Engineer: The target is the phage tail assembly chaperone protein (TAC) from Lysinibacillus: MAEKVITINDKEVVFKITGQTPLMYRSMFAGADFLKDFMNLEKSQSAGIAFESIEFYQMVYCLAKKGNPEIPDMDAWLDSFDEGFPIMDIFPEILPLIQANFSVAPKKKPTRSKK
The starting binder is an antibody Fv, with these VH and VL chains: VH: DVQLQESGPSLVKPSQTLSLTCSVTGDTSTVIQSSWIRKFPGNRLEYMGYVTLLGNTYYNPSLKSRISITRDTSKNQYYLDLNSVTTEDTATYYCANDFSMYWGQGTLVTVSA VL: DIVLTQSPATLSVTPGNSVSLSCRASQSVKPFLHWYQQKSHESPRLLIKYASRRESGIPSRFRGRGRGTRFRLSINSVETEDFGMYFCQQLSSSNYTFGGGTKLEIK

Folding the sequences together gives this model.
């Protein structure tokens, strides 16, 4: 579980990622695959690909909705930023947050067998 | 904030491989893209390529198959290897992160016999 | 590759006067263009990101404008510390090409 607070247009926005994020993303976006979309985006990092990708906007919204369930739907939320949503500034902040969560797997050590 | 520092030889002979290291310190958990850029005599800047957090690469077509950019996340280091150098590769080499927003101080590499 | 053409190559100015530097792209780069200042023996310093957004710590006399293929960097009331090289860079495609630079020098 990871969380990051970013100030956007003098608003604090909470971005949160948990083990449920892939399921939440799939539910929100017609069966989309969070990890697949992340891997594709990571592979092609030009501004024309990264900053105009609907998949990145969807990932950003999913993390923001987890951080604050009271935000409106994605279109209304993105429109709520008076000077436009600064996707280009958000990309370097959010990508490592996603990577860190998926690069750490819980270790479960058996303590002992019980009969 | 991140800090970048280039290191490696300042003199390389023609036909050899130029190998440089970029050491990154500070908040290294936020670096998403590591680039190499060089400045030729006469103030021309050339973008050489990048490596991403997951190891995906892009290389300037003008460098063709001579270039390799790699990273060692355990050491917070990124590497440039440029094969078969000539005197035309004499330049100041910079490492830069995250869409060229953070730059190292640069290191002059001279290619001469 | 996207070619960036900067003009003029050299611009001589008396401190206190204002200047405008041009960067033209061979095809649209939308707002994905950065401006840098580079003084002798220093690394490039990011001034303006994404055509018009001034980087933190950059004086307000630096202003960027433009989109598509035509971009300008304005410096109002040039100060002595502003002399040096200025470069534009596009980030619309993965080959993040630079312009040839404009040298700003004292008249």
């Amino acid at each position: 579980m990871a969380e990051k607070v970013i100030t956007i247009n003098d608003k604090e926005v909470v971005f949160k990622i948990t083990g449920q994020t892939p399921l939440m993303y799939r539910s929100m976006f017609a069966g989309a695959d969070f990890l697949k979309d992340f891997m594709n985006l990571e592979k092609s990092q030009s501004a024309g690909i990264a900053f105009e990708s609907i998949e990145f906007y969807q990932m950003v919204y999913c993390l923001a909705k987890k951080g604050n369930p009271e935000i409106p739907d994605m279109d209304a939320w993105l429109d709520s930023f008076d000077e436009g949503f600064p996707i280009m500034d958000i990309f370097p902040e959010i990508l490592p947050l996603i990577q860190a969560n998926f690069s750490v797997a819980p270790k479960k050590k058996p303590t002992r067998s019980k009969k | 904030d991140v800090q970048l520092q280039e290191s490696g030889p300042s003199l390389v002979k023609p036909s050899q491989t130029l190998s440089l290291t970029c050491s990154v310190t500070g908040d290294t958990s936020t670096v998403i893209q590591s680039s190499w850029i060089r400045k030729f005599p006469g103030n021309r800047l050339e973008y050489m390529g990048y490596v991403t957090l997951l190891g995906n690469t892009y290389y300037n077509p003008s460098l063709k198959s001579r270039i390799s950019i790699t990273r060692d996340t355990s050491k917070n280091q990124y590497y440039l290897d440029l094969n078969s150098v000539t005197t035309e590769d004499t330049a100041t080499y910079y490492c830069a992160n995250d869409f060229s927003m953070y730059w190292g101080q640069g290191t002059l590499v001279t290619v001469s016999a | 590759d996207i070619v960036l053409t900067q003009s003029p190559a050299t611009l001589s100015v008396t401190p206190g006067n204002s200047v405008s530097l041009s960067c033209r792209a061979s095809q649209s780069v939308k707002p994905f263009l950065h401006w840098y200042q580079q003084k002798s023996h220093e690394s490039p310093r990011l001034l303006i990101k994404y055509a018009s957004r001034r980087e933190s710590g950059i004086p307000s006399r630096f202003r960027g404008r433009g989109r598509g293929t035509r971009f300008r960097l304005s410096i109002n009331s040039v100060e002595t510390e502003d002399f040096g090289m200025y470069f534009c860079q596009q980030l619309s495609s993965s080959n993040y090409t630079f312009g040839g630079g404009t040298k700003l020098e004292i008249k």
Residues are numbered sequentially along each chain. Structures and outcomes alike are computed: whether a substitution helps or hurts binding is a model's prediction that no experiment has confirmed. The first variant changes VH Leu53 to Tyr, in CDR-H2, and VL Phe32 to Leu, in CDR-L1. Leu53 makes a backbone hydrogen bond to target Glu42 and packs on Gln99. Phe32 packs on target Ala47, Gly48, Phe51 and Met88. How does it compare?

Analyst: It underperforms the parent sequence in silico. Tyr53 keeps both of Leu53's contacts, but VL Leu32 reaches only Gly48 and Met88. Nearby, VL Tyr50 loses its packing on Phe51, and VL Leu91 its backbone hydrogen bond with Ala47. A likely reason is that leucine, smaller and not aromatic, covers less of this apolar patch, though the two substitutions are not separated. The parent sequence stays as it is.

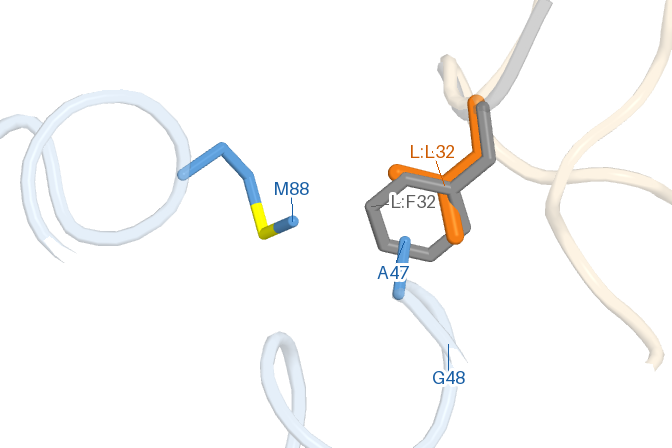
VL Phe32 to Leu near target Ala47, Gly48 and Met88, with the old binder laid onto the new pose; old side chain gray, new one orange, target residues blue. The close-ups each come from a single predicted structure, whose polar contacts are dashed; only those that persist from model to model count as bonds in the text.

Engineer: Next come three VH substitutions: Ser29 to Ala in CDR-H1, and Thr52 to Ile and Asn56 to Asp in CDR-H2. Ser29 only brushes target Pro96. Thr52 hydrogen-bonds to Glu42 and packs on Glu42 and Gln45, while Asn56 hydrogen-bonds to Glu42 and packs on Lys43.

Analyst: This variant underperforms by a wide margin in silico. The model finds no reliable placement for it, so there are no new contacts to read. Isoleucine's side chain cannot hydrogen-bond to Glu42, and Asp56 would bring a second negative charge close to that residue; either could contribute. The parent sequence is unchanged.

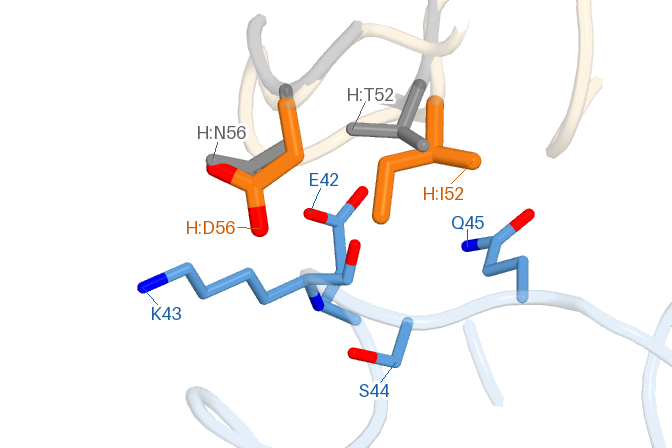
VH Thr52 to Ile and Asn56 to Asp near target Glu42, Lys43, Ser44 and Gln45, with the variant laid onto the earlier design's pose.

Engineer: What about VH Leu53 to Lys, Leu54 to Lys and Asn56 to Leu, all in CDR-H2, with VL Ser93 to Thr in CDR-L3? Leu53 and Asn56 have the contacts already described. Leu54 packs on target Phe38, Glu42 and Gln99 and makes a backbone hydrogen bond to Glu42. Ser93 sits at the edge, near Ser46.

Analyst: In silico it falls far short of the parent sequence, again without a dependable pose. Lysine could in principle attract Glu42, but its charge probably suits the apolar surface of Phe38 poorly. Which substitution does the damage is unresolved, and none is kept.

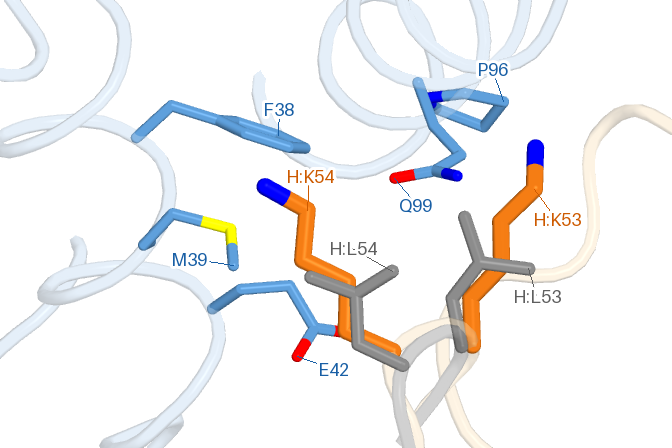
VH Leu54 to Lys and Leu53 to Lys near target Phe38, Met39, Glu42, Pro96 and Gln99, with the variant laid onto the earlier design's pose.

Engineer: Now VH Thr30 to Asn in CDR-H1, VL Tyr50 to Asn in CDR-L2 and VL Leu91 to Ser in CDR-L3. Thr30 lies loosely against target Lys4, Pro92 and Pro96. Tyr50 packs on Phe51 and Met88, and Leu91 pairs backbone to backbone with Ala47.

Analyst: The parent sequence wins easily, as this variant strongly underperforms in silico. Its binding mode is unresolved, so what the new residues touch is unknown. Asparagine lacks tyrosine's aromatic ring, which may leave Phe51 and Met88 poorly covered. The starting sequences remain the parent.

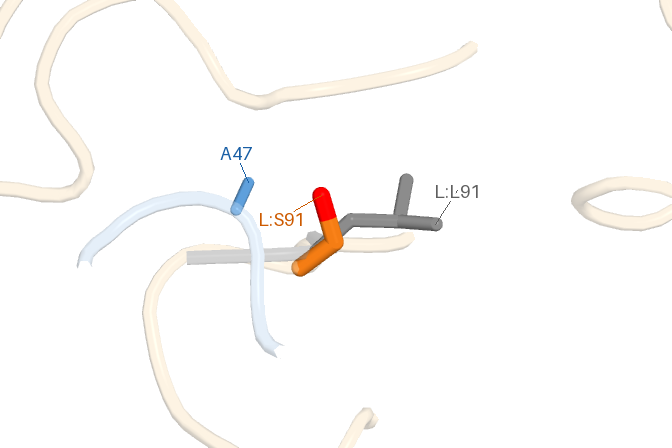
VL Leu91 to Ser near target Ala47, with the variant laid onto the earlier design's pose.

Engineer: The next variant has VH Leu53 to Met in CDR-H2 and VL Ser94 to Asp in CDR-L3. Leu53 holds target Glu42 through its backbone and packs on Gln99; Ser94 has only slight contact with Gln45 and Ser46.

Analyst: It outperforms the parent sequence in silico. Met53 keeps the backbone hydrogen bond and packs on Glu42, Leu95, Pro96 and Gln99. VL Asp94 hydrogen-bonds to Ser44 and to the backbone of Ser46, and VH Asp81 now packs on Arg112. Methionine's longer apolar side chain probably covers more surface, but the gain belongs to the pair. Both substitutions enter the parent sequence.

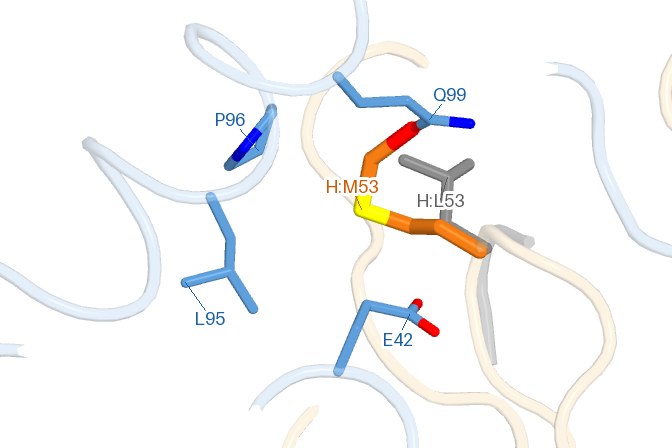
VH Leu53 to Met near target Glu42, Leu95, Pro96 and Gln99, with the old binder laid onto the new pose.

Engineer: On that parent, VH Thr30 to Asn returns, this time with VH Gly55 to Leu in CDR-H2. Thr30 skims target Pro92 and Pro96, and Gly55 is just within reach of Pro106, Lys107 and Lys109.

Analyst: The variant matches the parent sequence in silico, with no clear difference. Asn30 still has only light contact, now including Lys4, while Leu55 packs on Pro106. Meanwhile VH Asp81 loses its packing and salt bridge with Arg112. An apolar gain may be offsetting a lost charge pair. Neither substitution is carried forward.

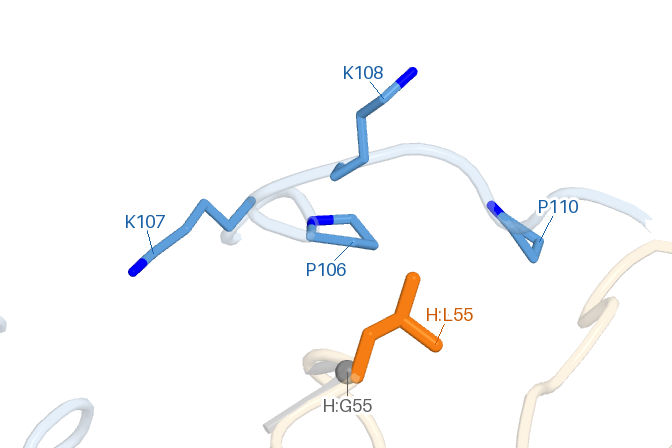
VH Gly55 to Leu near target Pro106, Lys107, Lys108 and Pro110.

Engineer: Then VH Tyr50 to Asn, Thr52 to Leu and Leu54 to Pro, all in CDR-H2, with VL Leu91 to Ile. Tyr50 hydrogen-bonds to the backbone of target Gln45, and Thr52 to Glu42. Leu54 packs on Glu42, Gln99 and Val104, and its backbone bonds with Glu42 and Lys107. Leu91 still pairs with Ala47.

Analyst: It underperforms heavily in silico, and no trustworthy pose emerges. Leucine's side chain cannot replace Thr52's hydrogen bond, and proline stiffens a stretch of backbone that bonds to the target, so both are plausible causes. The parent sequence stands.

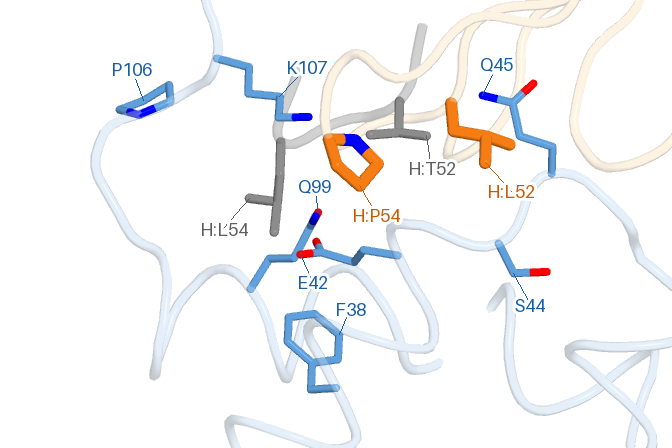
VH Leu54 to Pro and Thr52 to Leu near target Phe38, Glu42, Ser44, Gln45, Gln99, Pro106 and Lys107.

Engineer: Consider VH Asp98 to Asn in CDR-H3 with VL Leu91 to Tyr and Ser92 to Tyr in CDR-L3. Asp98 has no steady target contact. Leu91 has its backbone bond with target Ala47, and Ser92 makes only glancing contact with Ser46, Gly48 and Ile49.

Analyst: In silico, this one outperforms the parent sequence. Tyr91 keeps the backbone bond and adds packing on Ala47 and Met88. Tyr92 pairs with Gly48 through its backbone, packs on it, and hydrogen-bonds to Glu52. Asn98 merely nears Pro92. Some contacts vanish, including VH Gln33's hydrogen bond to Gln45. Tyrosine offers both an aromatic surface and a polar group, which may suit this mixed patch. All three substitutions join the parent sequence.

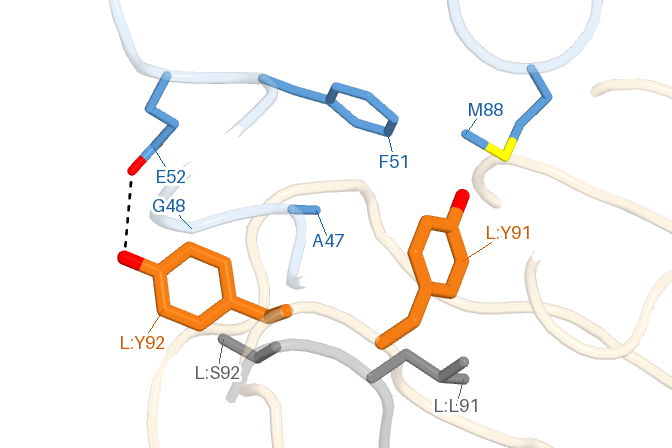
VL Leu91 to Tyr and Ser92 to Tyr near target Ala47, Gly48, Phe51, Glu52 and Met88.

Engineer: VH Thr30 to Asn and Gly55 to Leu come back on the new parent, joined by VH Tyr58 to Asn, at the end of CDR-H2, and VH Met101 to Lys in CDR-H3. Thr30 touches target Pro92 and Pro96 lightly, Met101 is marginal to Met88, and Gly55 and Tyr58 have no steady contact.

Analyst: The variant outperforms its parent in silico. Asn30 hydrogen-bonds to Lys4 and packs on Pro92, Leu55 packs on Pro106 and Lys109, and Asn58 hydrogen-bonds to the backbone of Lys43. Lys101 has no steady contact. On the other side of the ledger, VL Lys30 loses its salt bridge with Glu52. The added polar and apolar contacts probably help, but the first two substitutions made no difference on the earlier parent, so credit stays shared. All four are carried forward.

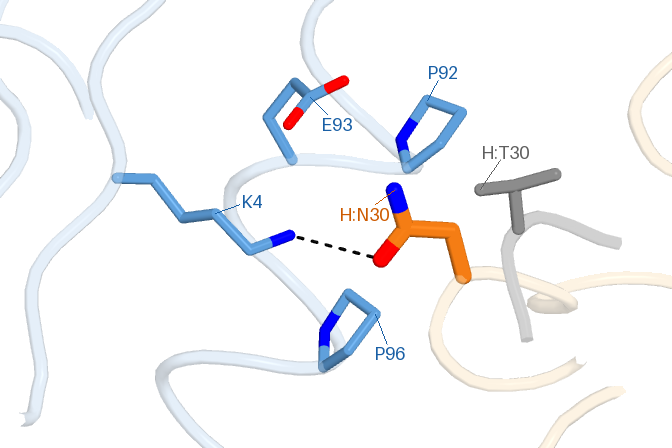
VH Thr30 to Asn near target Lys4, Pro92, Glu93 and Pro96.

Engineer: Next are VH Ile32 to Leu in CDR-H1, VH Asn56 to Trp, VL Phe32 to Leu and VL Asp94 to Gln. Ile32 packs on target Phe91, Pro92, Leu95 and Pro96. Asn56 hydrogen-bonds to Glu42 and Lys107 and packs on Lys43. VL Phe32 packs on Ala47, Phe51 and Ile87, and Asp94 hydrogen-bonds to Ser44.

Analyst: It underperforms by a large margin in silico. VH Leu32 gains Gln45 but loses Phe91, and Trp56 keeps only the packing on Lys43. VL Leu32 touches Gly48 and Met88, while Gln94 packs on Ser46 without the bond to Ser44. VH Asn30 and Gln33 also lose their hydrogen bonds. Bulky tryptophan seems a poor stand-in for small, polar asparagine, though four substitutions share the blame. None is kept.

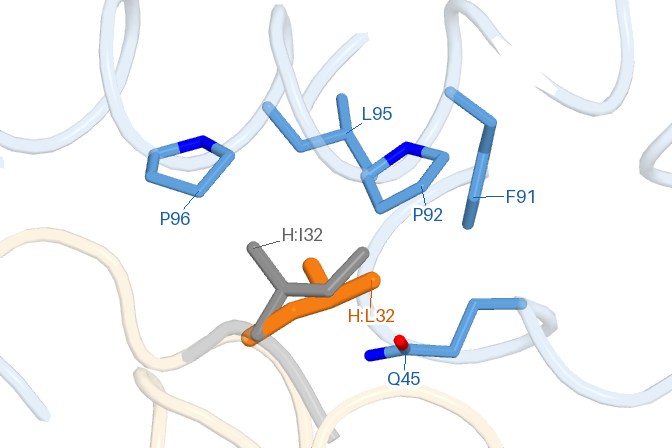
VH Ile32 to Leu near target Gln45, Phe91, Pro92, Leu95 and Pro96.

Engineer: How about VH Thr52 to Asp, VL Tyr50 to Thr and VL Asp94 to Gly? Thr52 hydrogen-bonds to and packs on target Glu42. Tyr50 packs on Pro86, Met88 and Asp89, and hydrogen-bonds to Asp89 and to the backbone of all three. Asp94 bonds to Ser44.

Analyst: This is another large in silico loss to the parent sequence, and the complex cannot be placed with confidence. Asp52 would set one negative charge against another at Glu42, a likely problem, while threonine lacks the ring that packs at position 50. The parent sequence does not change.

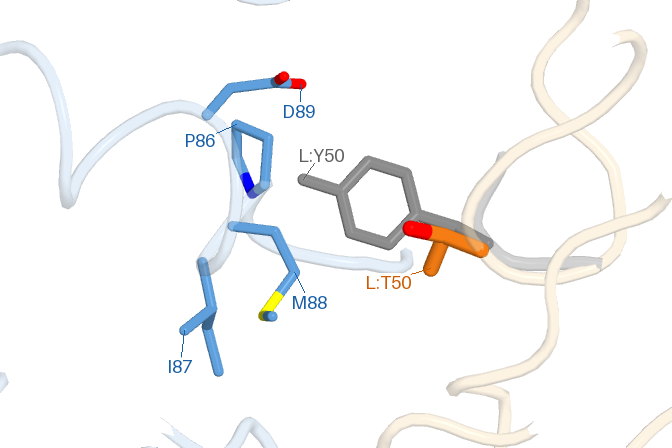
VL Tyr50 to Thr near target Pro86, Ile87, Met88 and Asp89, with the variant laid onto the earlier design's pose.

Engineer: Now VH Gln33 to Thr in CDR-H1, VH Met53 to Ile, and VL Arg53 to Lys in CDR-L2. Gln33 hydrogen-bonds to target Gln45. Met53 bonds to Glu42 through its backbone and packs on Glu42, Leu95, Pro96 and Gln99. Arg53 hydrogen-bonds to the backbone of Glu83.

Analyst: In silico the variant trails far behind. Thr33 packs on Gln45 without the hydrogen bond, Ile53 keeps the backbone bond but loses Leu95 and Pro96, and VL Lys53 has no steady contact. Isoleucine's shorter side chain probably covers less than methionine's, but the three effects cannot be separated. All are dropped.

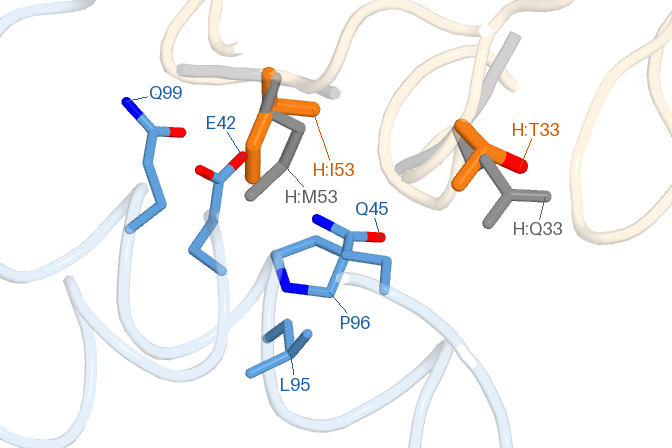
VH Met53 to Ile and Gln33 to Thr near target Glu42, Gln45, Leu95, Pro96 and Gln99.

Engineer: A pair of apolar swaps follows: VH Leu54 to Ile and VH Phe99 to Val, in CDR-H3. Leu54 packs on target Phe38, Glu42, Gln99, Val104 and Pro106, with its backbone bonded to Glu42. Phe99 packs on Gln45, Met88 and Phe91.

Analyst: The pair underperforms severely in silico, and the prediction offers no firm pose to examine. Valine is smaller than phenylalanine and has no ring, so lost coverage at position 99 is one plausible cause. The part played by Ile54 is unclear. The parent sequence holds.

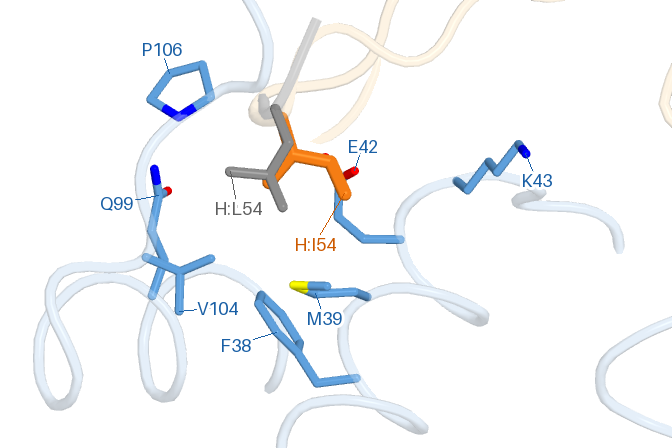
VH Leu54 to Ile near target Phe38, Met39, Glu42, Lys43, Gln99, Val104 and Pro106, with the variant laid onto the earlier design's pose.

Engineer: Next, VH Thr52 to Ser and Leu55 to Trp, with VL Tyr96 to Val in CDR-L3. Thr52 both bonds to and packs on target Glu42, Leu55 packs on Pro106 and Lys109, and Tyr96 hydrogen-bonds to the backbone of Gln45.

Analyst: It underperforms in silico, plainly rather than drastically. Ser52 keeps the hydrogen bond but not the packing. Trp55 adds Pro110 to Leu55's contacts, yet Val96 has no steady contact and VH Asn58 loses its bond to Lys43. Valine's side chain cannot hydrogen-bond, which may outweigh the extra packing. Nothing is carried forward.

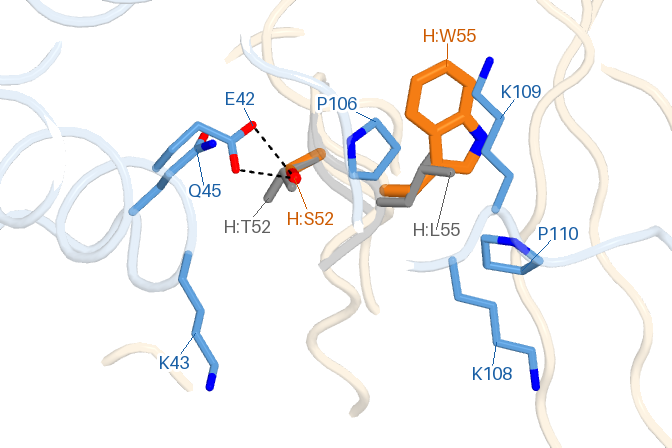
VH Leu55 to Trp and Thr52 to Ser near target Glu42, Lys43, Gln45, Pro106, Lys108, Lys109 and Pro110.

Engineer: And VH Leu55 to Met, VL Arg53 to Leu and VL Ser93 to Pro? Leu55 packs on target Pro106 and Lys109, Arg53 bonds to the backbone of Glu83, and Ser93 barely meets Ser46.

Analyst: The parent sequence stays ahead, with this variant underperforming in silico. Met55 packs on Pro106 and Lys108, VL Leu53 has no steady contact, and Pro93 makes a backbone hydrogen bond to Ser46. Asn58 again loses its bond to Lys43, although VH Asn30 gains one to Glu93. Leucine's apolar side chain cannot replace arginine's hydrogen bond, a possible cause, but contacts both appear and disappear and do not fully explain the result.

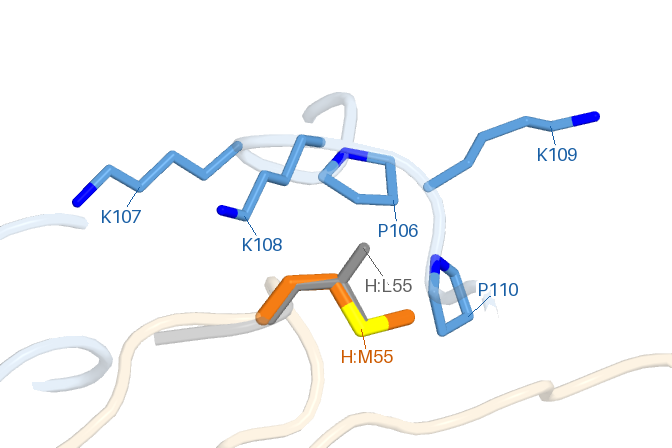
VH Leu55 to Met near target Pro106, Lys107, Lys108, Lys109 and Pro110.

Engineer: Then VH Met53 to Lys and Leu54 to Arg, with VL Ser93 to Thr. Met53 and Leu54 have the same contacts as before, spanning target Phe38, Glu42, Leu95, Pro96, Gln99, Val104 and Pro106. Ser93 remains peripheral.

Analyst: It underperforms very badly in silico, with no pose clear enough to interpret. Two positive charges probably sit poorly against so much apolar surface, even with Glu42 nearby. The parent sequence is retained.

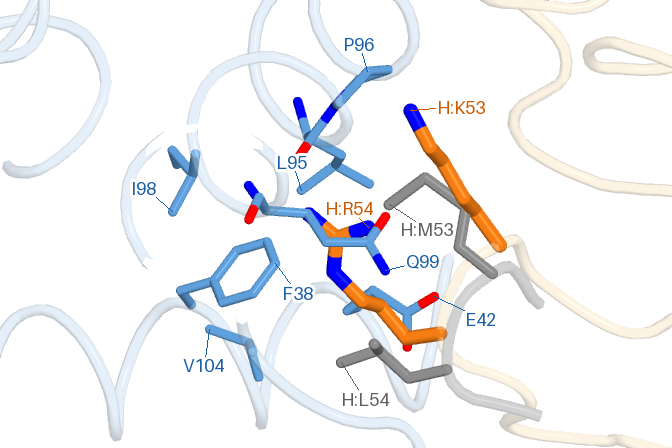
VH Leu54 to Arg and Met53 to Lys near target Phe38, Glu42, Leu95, Pro96, Ile98, Gln99 and Val104, with the variant laid onto the earlier design's pose.

Engineer: Which sequence is best overall?

Analyst: It is the parent sequence built by the variant with VH Asn30, Leu55, Asn58 and Lys101, which also carries VH Met53 and Asn98 and VL Tyr91, Tyr92 and Asp94. It outperforms the starting design by a wide margin in silico, with a confidently predicted interface: VH: DVQLQESGPSLVKPSQTLSLTCSVTGDTSNVIQSSWIRKFPGNRLEYMGYVTMLLNTNYNPSLKSRISITRDTSKNQYYLDLNSVTTEDTATYYCANNFSKYWGQGTLVTVSA VL: DIVLTQSPATLSVTPGNSVSLSCRASQSVKPFLHWYQQKSHESPRLLIKYASRRESGIPSRFRGRGRGTRFRLSINSVETEDFGMYFCQQYYSDNYTFGGGTKLEIK

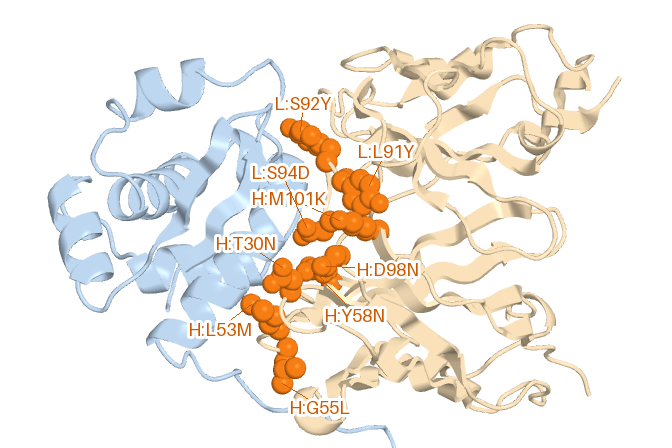
The whole final complex, with the target pale blue, the binder pale orange, and the side chains that differ from the start shown as orange spheres.

Engineer: So what does this target want from a binder?

Analyst: The predictions favor a CDR-H2 that mixes apolar and small polar side chains. At VH 53, methionine spans target Glu42, Leu95, Pro96 and Gln99; variants with tyrosine, isoleucine or lysine there all fare worse. Leucine is favored at VH 54, where lysine, arginine, proline and isoleucine all appear in losing variants. VH Thr52 and Asn56 suit Glu42 as small polar residues, and no replacement tried at either comes out ahead. Leucine at VH 55 suits Pro106, though its own benefit is uncertain.

Elsewhere in VH, the predictions favor keeping apolar Ile32 and aromatic Phe99 against the patch around Phe91, and Gln33 for its hydrogen bond to Gln45. In VL, they favor aromatic residues at 32, 50, 91 and 92 around Ala47, Gly48 and Met88, a hydrogen-bonding Tyr96, arginine at 53, and aspartate at 94 near Ser44.

What to avoid, on these predictions, is charge at VH 53 and 54, an acidic residue at VH 52 or 56 beside Glu42, and trimming the aromatic residues. Every variant combines substitutions, so these are patterns across variants rather than proven effects of single residues, and whether any of the designs really binds is unknown.